Q: The target is an FeS-binding protein from an Omnitrophica bacterium.

Target sequence: MQEIKIELFIPGEFKDEPIICDMIKNFKVSMKIVEASFSTESGWAYLILSGEDDEINRVFDFLRKKGINVEVREK

Starting nanobody: QVQLQESGGGLVQPGGSLRLSCSASGSTSNIAVMGWYRQALGKQRELVANIFGRDGTRYIDSVKGRFTISRDNAKNMVYLQMNSLKPEDTAVYFCNARVSRGDSNIITDDYWGQGTQVTVSS

Backbone model:
Amino acid sequence: MQEIKIELFIPGEFKDEPIICDMIKNFKVSMKIVEASFSTESGWAYLILSGEDDEINRVFDFLRKKGINVEVREK
Amino acid sequence: QVQLQESGGGLVQPGGSLRLSCSASGSTSNIAVMGWYRQALGKQRELVANIFGRDGTRYIDSVKGRFTISRDNAKNMVYLQMNSLKPEDTAVYFCNARVSRGDSNIITDDYWGQGTQVTVSS
């Protein structure tokens, strides 16, 4: 079980896709939203993601397959 | 490696305008996010604006409606148009590039310019 801080940069081409919802719904992780900004043109989120290492890696694979950039923030 | 060079800073009266430019060179194909940060004397560096993906932008609340970030991919340039400047905007402004590895979506490296001074005073 680990807790990581991540920054997501979601381009406007994903405006009709439930990216945040799918991250929670399809993986055994919990999420705290520190700050977020979403519009019809782009999305940005600063999140605290908690879960087992394997589940967090699966979330990163999900994001990678969609071409969504993520930055791990240092604690 | 990415090299960043800012220009366009200067002294301006309150209500005035400046346009900052940032030139990116080197290995620019993996730049995921570009942005502007500022640091006032005695303060921590803070985000001003980011530009990412094809058309994604983000601004801090204190500059919304006054500042506009944009880019010219053909020239590898990022701009910050600063209108309705206030004394509170006085700071050194830094260009930032966040870079991912080739086939990865994980940002692994930050690059910074040397900064350009913006001074807003009557």

All structures and binding outcomes here are computed predictions, not measurements.

What happens with histidine in place of the binder's Asn50 and tryptophan in place of Phe52, both in CDR2?

A: Computed binding goes up, and this candidate becomes the running best. Asn50 only grazes the target, whereas histidine rests against target Phe9 and Trp44. Trp52 keeps phenylalanine's contacts with target Phe9 and Ser42, adds Gly43 and Trp44, and hydrogen-bonds to the Ile10 backbone. The new rings probably cover this aromatic patch better, though neither edit can be credited alone.

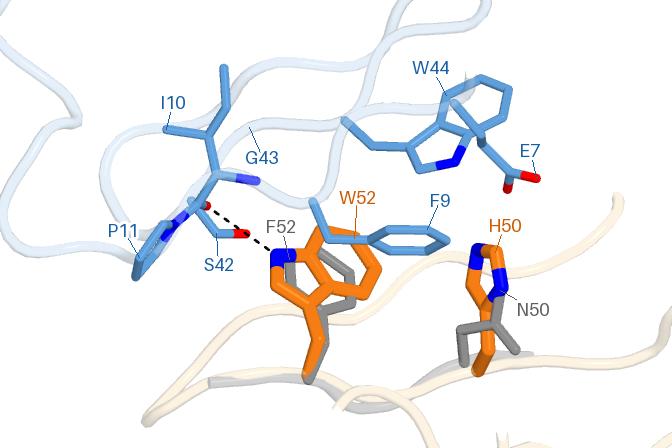
Histidine in place of Asn50 and tryptophan in place of Phe52 near target Phe9 and Trp44, with old side chains gray, new ones orange and target residues blue. Throughout, dashed lines are the polar contacts of just the one model drawn; the discussion ignores those that don't recur across predictions.

Q: What about valine in place of Ala32 in CDR1, with histidine in place of Arg98 in CDR3?

A: The predicted loss is large. Ala32 touches target Asn69, and Arg98 forms salt bridges with target Glu7 and Glu71. The candidate cannot be placed reliably, so its contacts are unknown. A shorter, mostly neutral histidine would probably forfeit the bridges, but valine may also contribute.

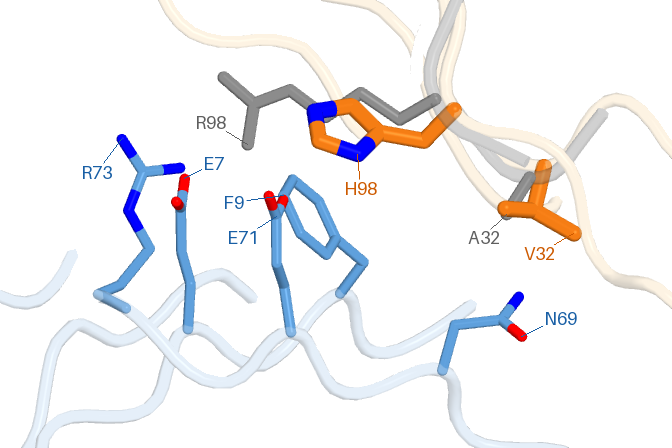
Valine in place of Ala32 and histidine in place of Arg98, overlaid on the earlier pose near target Glu7, Asn69 and Glu71.

Q: And isoleucine in place of Val33 in CDR1, with asparagine in place of Ile107 in CDR3?

A: Computed binding falls sharply, leaving no trustworthy pose. Both original residues lie against target Phe9, and Ile107 also contacts target Val70 and Glu71, pairing backbones with Val70. Polar asparagine may suit that site poorly, although the edits are not separated.

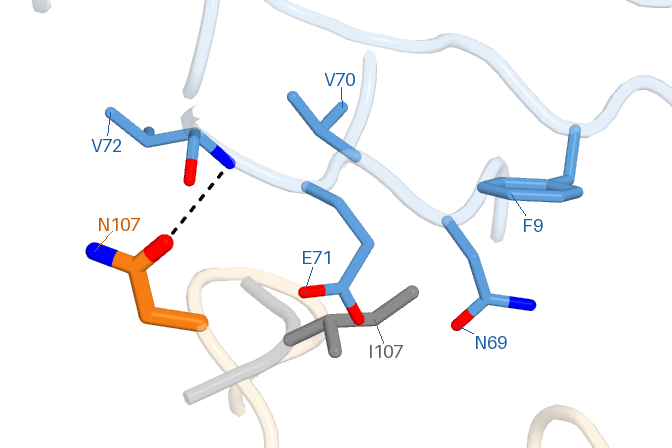
Asparagine in place of Ile107, near target Phe9, Val70 and Glu71.

Q: How do glycine in place of Asn105 and glutamine in place of Ile106 fare in CDR3?

A: They bring a predicted loss. Glycine keeps the backbone hydrogen bond to target Val70 but gives up asparagine's contacts with target Arg64, Ile68 and Asn69. Glutamine sits more closely against Val70 than isoleucine does, which may not offset the missing side chain and a more flexible loop.

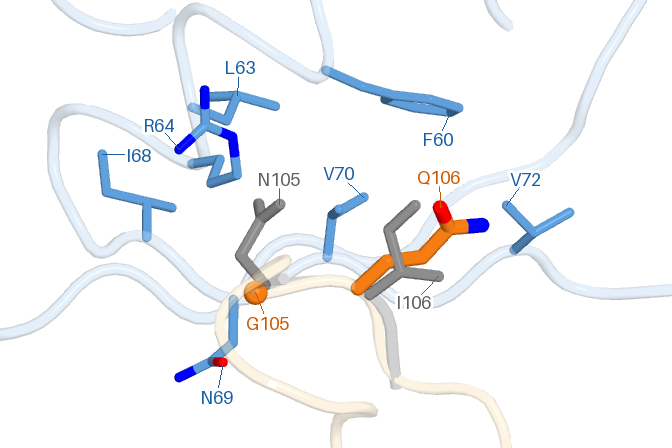
Glycine in place of Asn105 and glutamine in place of Ile106, near target Arg64, Ile68, Asn69 and Val70.

Q: What does methionine in place of Trp52 do?

A: Computed binding goes down, and the binder's placement becomes uncertain. Methionine is hydrophobic but has neither the broad ring that meets target Phe9 and Trp44 nor a ring NH to offer the Ile10 backbone, which plausibly explains the drop.

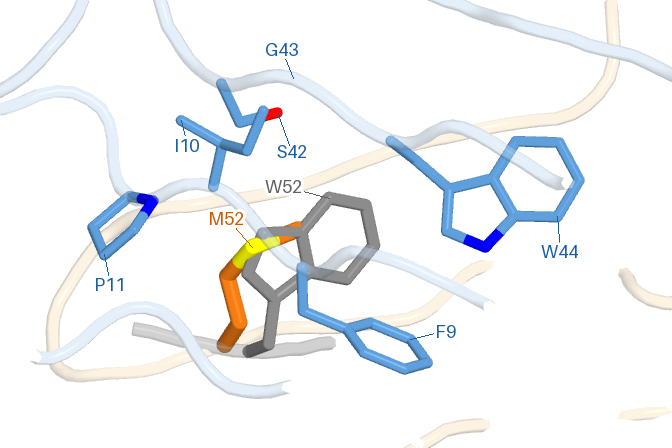
Methionine in place of Trp52, near target Phe9, Ile10 and Trp44.

Q: And arginine in place of His50?

A: This is a predicted loss. Arginine stays against target Phe9 and gains a salt bridge to target Glu7, but loses the Trp44 contact. Meanwhile, binder Arg98 loses its own bridge to Glu7, suggesting that the two arginines compete for one partner.

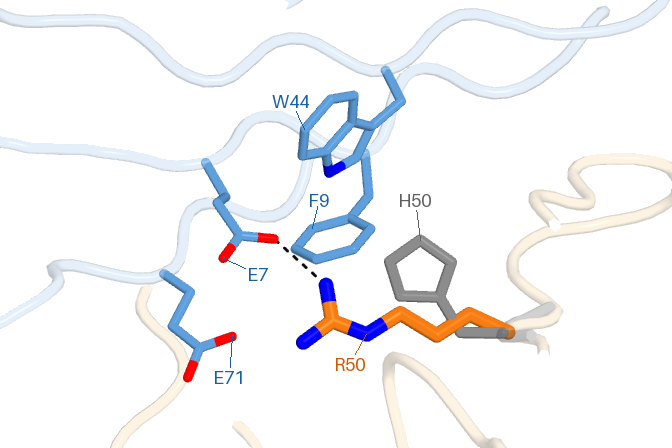
Arginine in place of His50, near target Glu7, Phe9 and Trp44.

Q: What about glutamine in place of Arg58, in CDR2?

A: Computed binding drops, with no dependable pose. Arg58 forms a salt bridge with target Glu35 and leans on target Trp44. Neutral glutamine cannot supply that charge pairing, a likely reason.

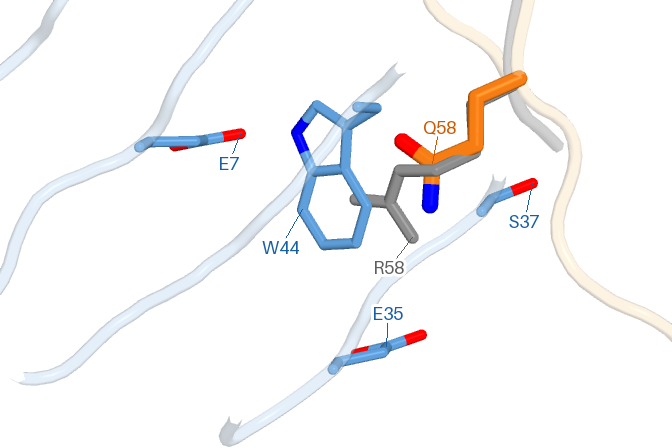
Glutamine in place of Arg58, near target Glu35 and Trp44.

Q: Suppose CDR2 has phenylalanine in place of His50 and isoleucine in place of Thr57?

A: The result is a predicted loss. Phenylalanine touches target Phe9 and Trp44 as histidine does, Ile57 gains a backbone hydrogen bond to target Ser42, and binder Arg54 gains a salt bridge to target Glu13. These contacts do not explain the decline.

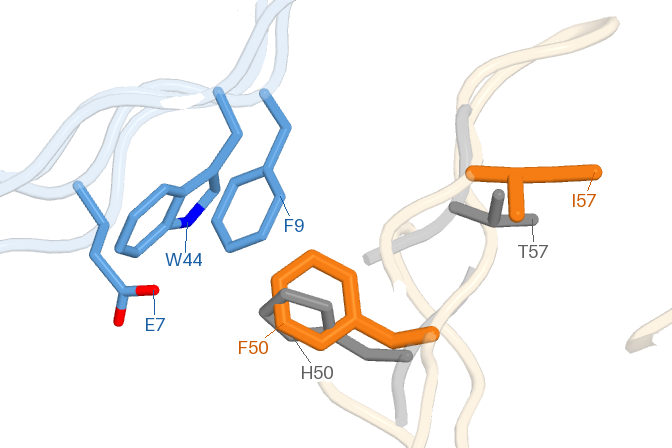
Phenylalanine in place of His50 and isoleucine in place of Thr57, with target Glu7, Phe9 and Trp44.

Q: How about aspartate in place of Arg58 and tyrosine in place of Arg98?

A: Computed binding goes down steeply, and no reliable complex emerges. The arginines that pair with target Glu35, Glu7 and Glu71 are both gone, and aspartate may repel Glu35. Each edit's share is unknown.

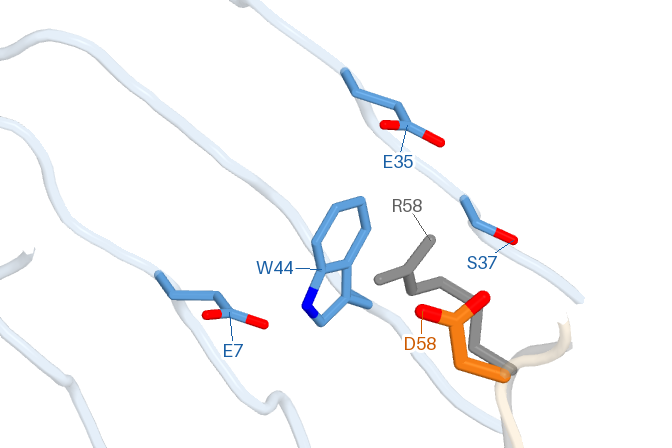
Aspartate in place of Arg58, overlaid on the earlier pose near target Glu35 and Trp44.

Q: And arginine in place of Thr57?

A: Computed binding is essentially unchanged, so the running best stays. Either residue merely brushes target Ser42, and the added charge apparently finds no partner.

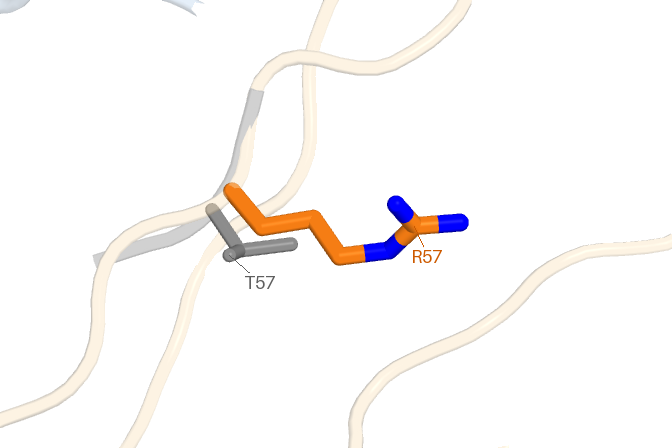
Arginine in place of Thr57, with no target residue near enough to draw.

Q: What comes of leucine in place of Ile106 and arginine in place of Asp110, in CDR3?

A: A large predicted gain makes this the running best. Leucine settles against target Val70, which isoleucine hardly reaches. Asp110 has no consistent contact, whereas arginine forms a salt bridge with target Glu71, despite lying near the positive target Arg73. Closer packing and better charge matching may both help, but neither is isolated.

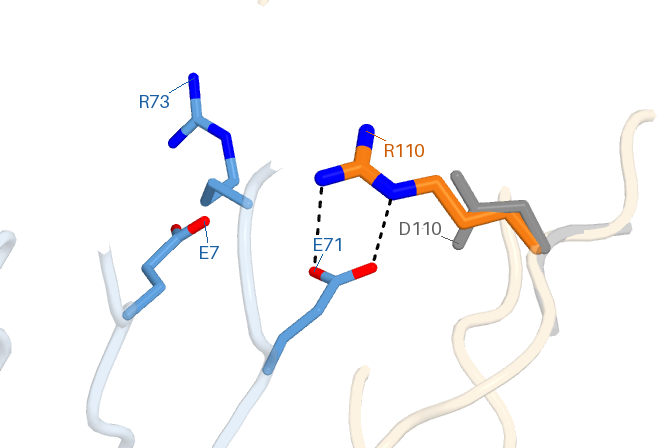
Arginine in place of Asp110, near target Glu7, Glu71 and Arg73.

Q: What about aspartate in place of Ile107?

A: Computed binding plunges, and the pose is unresolved. Ile107 nestles among target Phe9, Asn69, Val70 and Glu71. Aspartate would probably lose nonpolar packing while burying a negative charge beside Glu71.

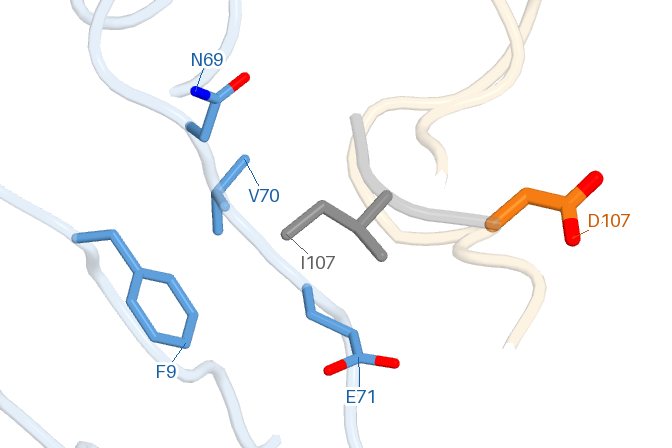
Aspartate in place of Ile107, overlaid on the earlier pose near target Phe9 and Glu71.

Q: How does isoleucine in place of both Val33 and Asn105 fare?

A: It gives a predicted loss. Ile33 still touches target Phe9. Ile105 keeps the backbone pairing with target Val70 and adds packing, but its hydrogen bond to target Asn69 comes from the backbone instead of the side chain. Binder Ala32 and Ile107 also lose contact with Asn69. A poorer fit there may be responsible, through either edit.

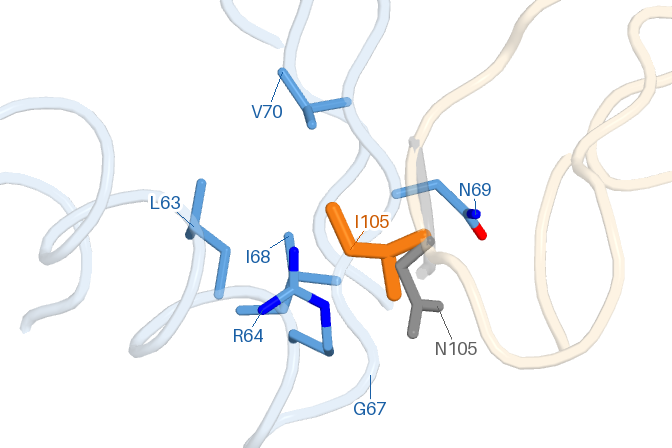
Isoleucine in place of Asn105, near target Arg64, Asn69 and Val70.

Q: And glutamate in place of Ile107?

A: The predicted loss is large, with no credible placement. Glutamate's extra length over aspartate brings no rescue, suggesting that an acid is unwelcome between target Phe9 and Glu71.

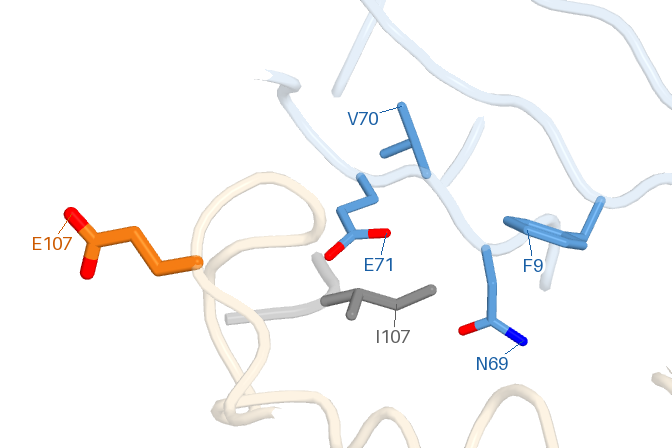
Glutamate in place of Ile107, overlaid on the earlier pose near target Phe9 and Glu71.

Q: What does aspartate in place of Gly53 do in CDR2?

A: Computed binding rises, and the edit joins the running best. Glycine has no lasting contact, while aspartate meets target Pro11 and hydrogen-bonds to the Gly12 backbone, probably anchoring this target loop. Nearby, binder Trp52 trades target Ser42 for Gly43, and binder Asp55 gains a backbone hydrogen bond to Ser42.

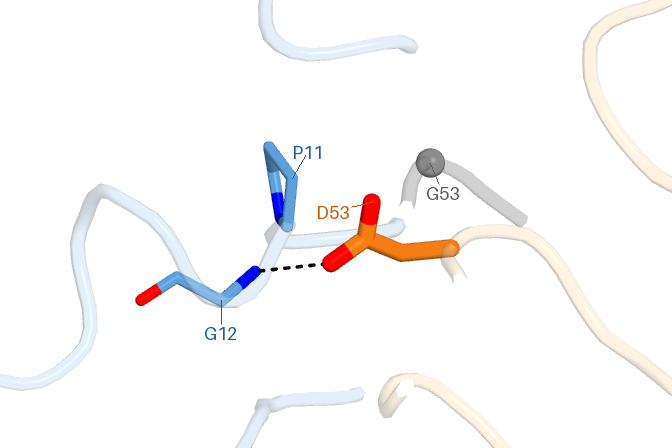
Aspartate in place of Gly53, near target Pro11 and Gly12.

Q: And glycine in place of both Asp53 and Ile107?

A: Computed binding goes far down, without a reliable pose. Restoring Gly53 alone would simply return the previous running best, so the further damage points to position 107, where glycine has no side chain to set against target Phe9 and Val70.

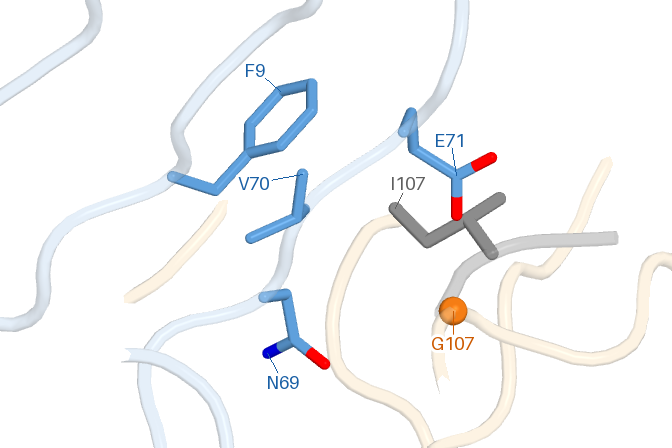
Glycine in place of Ile107, near target Phe9, Asn69, Val70 and Glu71.

Q: Which design is best overall?

A: The one carrying His50, Trp52, Asp53, Leu106 and Arg110, which shows a large predicted gain over the start and a confidently modelled interface.

Its sequence: QVQLQESGGGLVQPGGSLRLSCSASGSTSNIAVMGWYRQALGKQRELVAHIWDRDGTRYIDSVKGRFTISRDNAKNMVYLQMNSLKPEDTAVYFCNARVSRGDSNLITDRYWGQGTQVTVSS

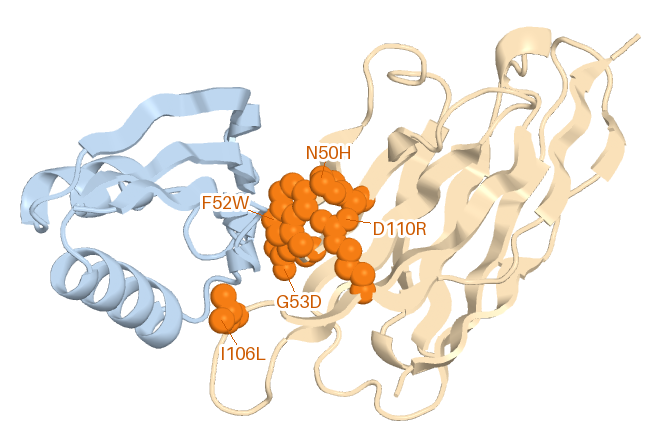
The final complex, with the target pale blue, the binder pale orange and side chains that differ from the start as orange spheres.

Q: What does this target want from a binder?

A: The predictions favor covering target Phe9 and Trp44 with histidine at binder position 50 and tryptophan at 52, while Val33 and the hydrophobic Ile107 also meet Phe9. They favor arginines at 58, 98 and 110 to pair with target Glu35, Glu7 and Glu71. Hydrogen-bonding Asp53 and Asn105 engage the target's loops, and Leu106 rests on target Val70, whose backbone pairs with binder positions 105 and 107.

They disfavor acids or glycine at 107, and probably asparagine too, as well as giving up the Trp52 ring or the bridging arginines. Extra positive charge is not automatically useful: it makes little predicted difference at 57, and at 50 it appears to take another arginine's partner.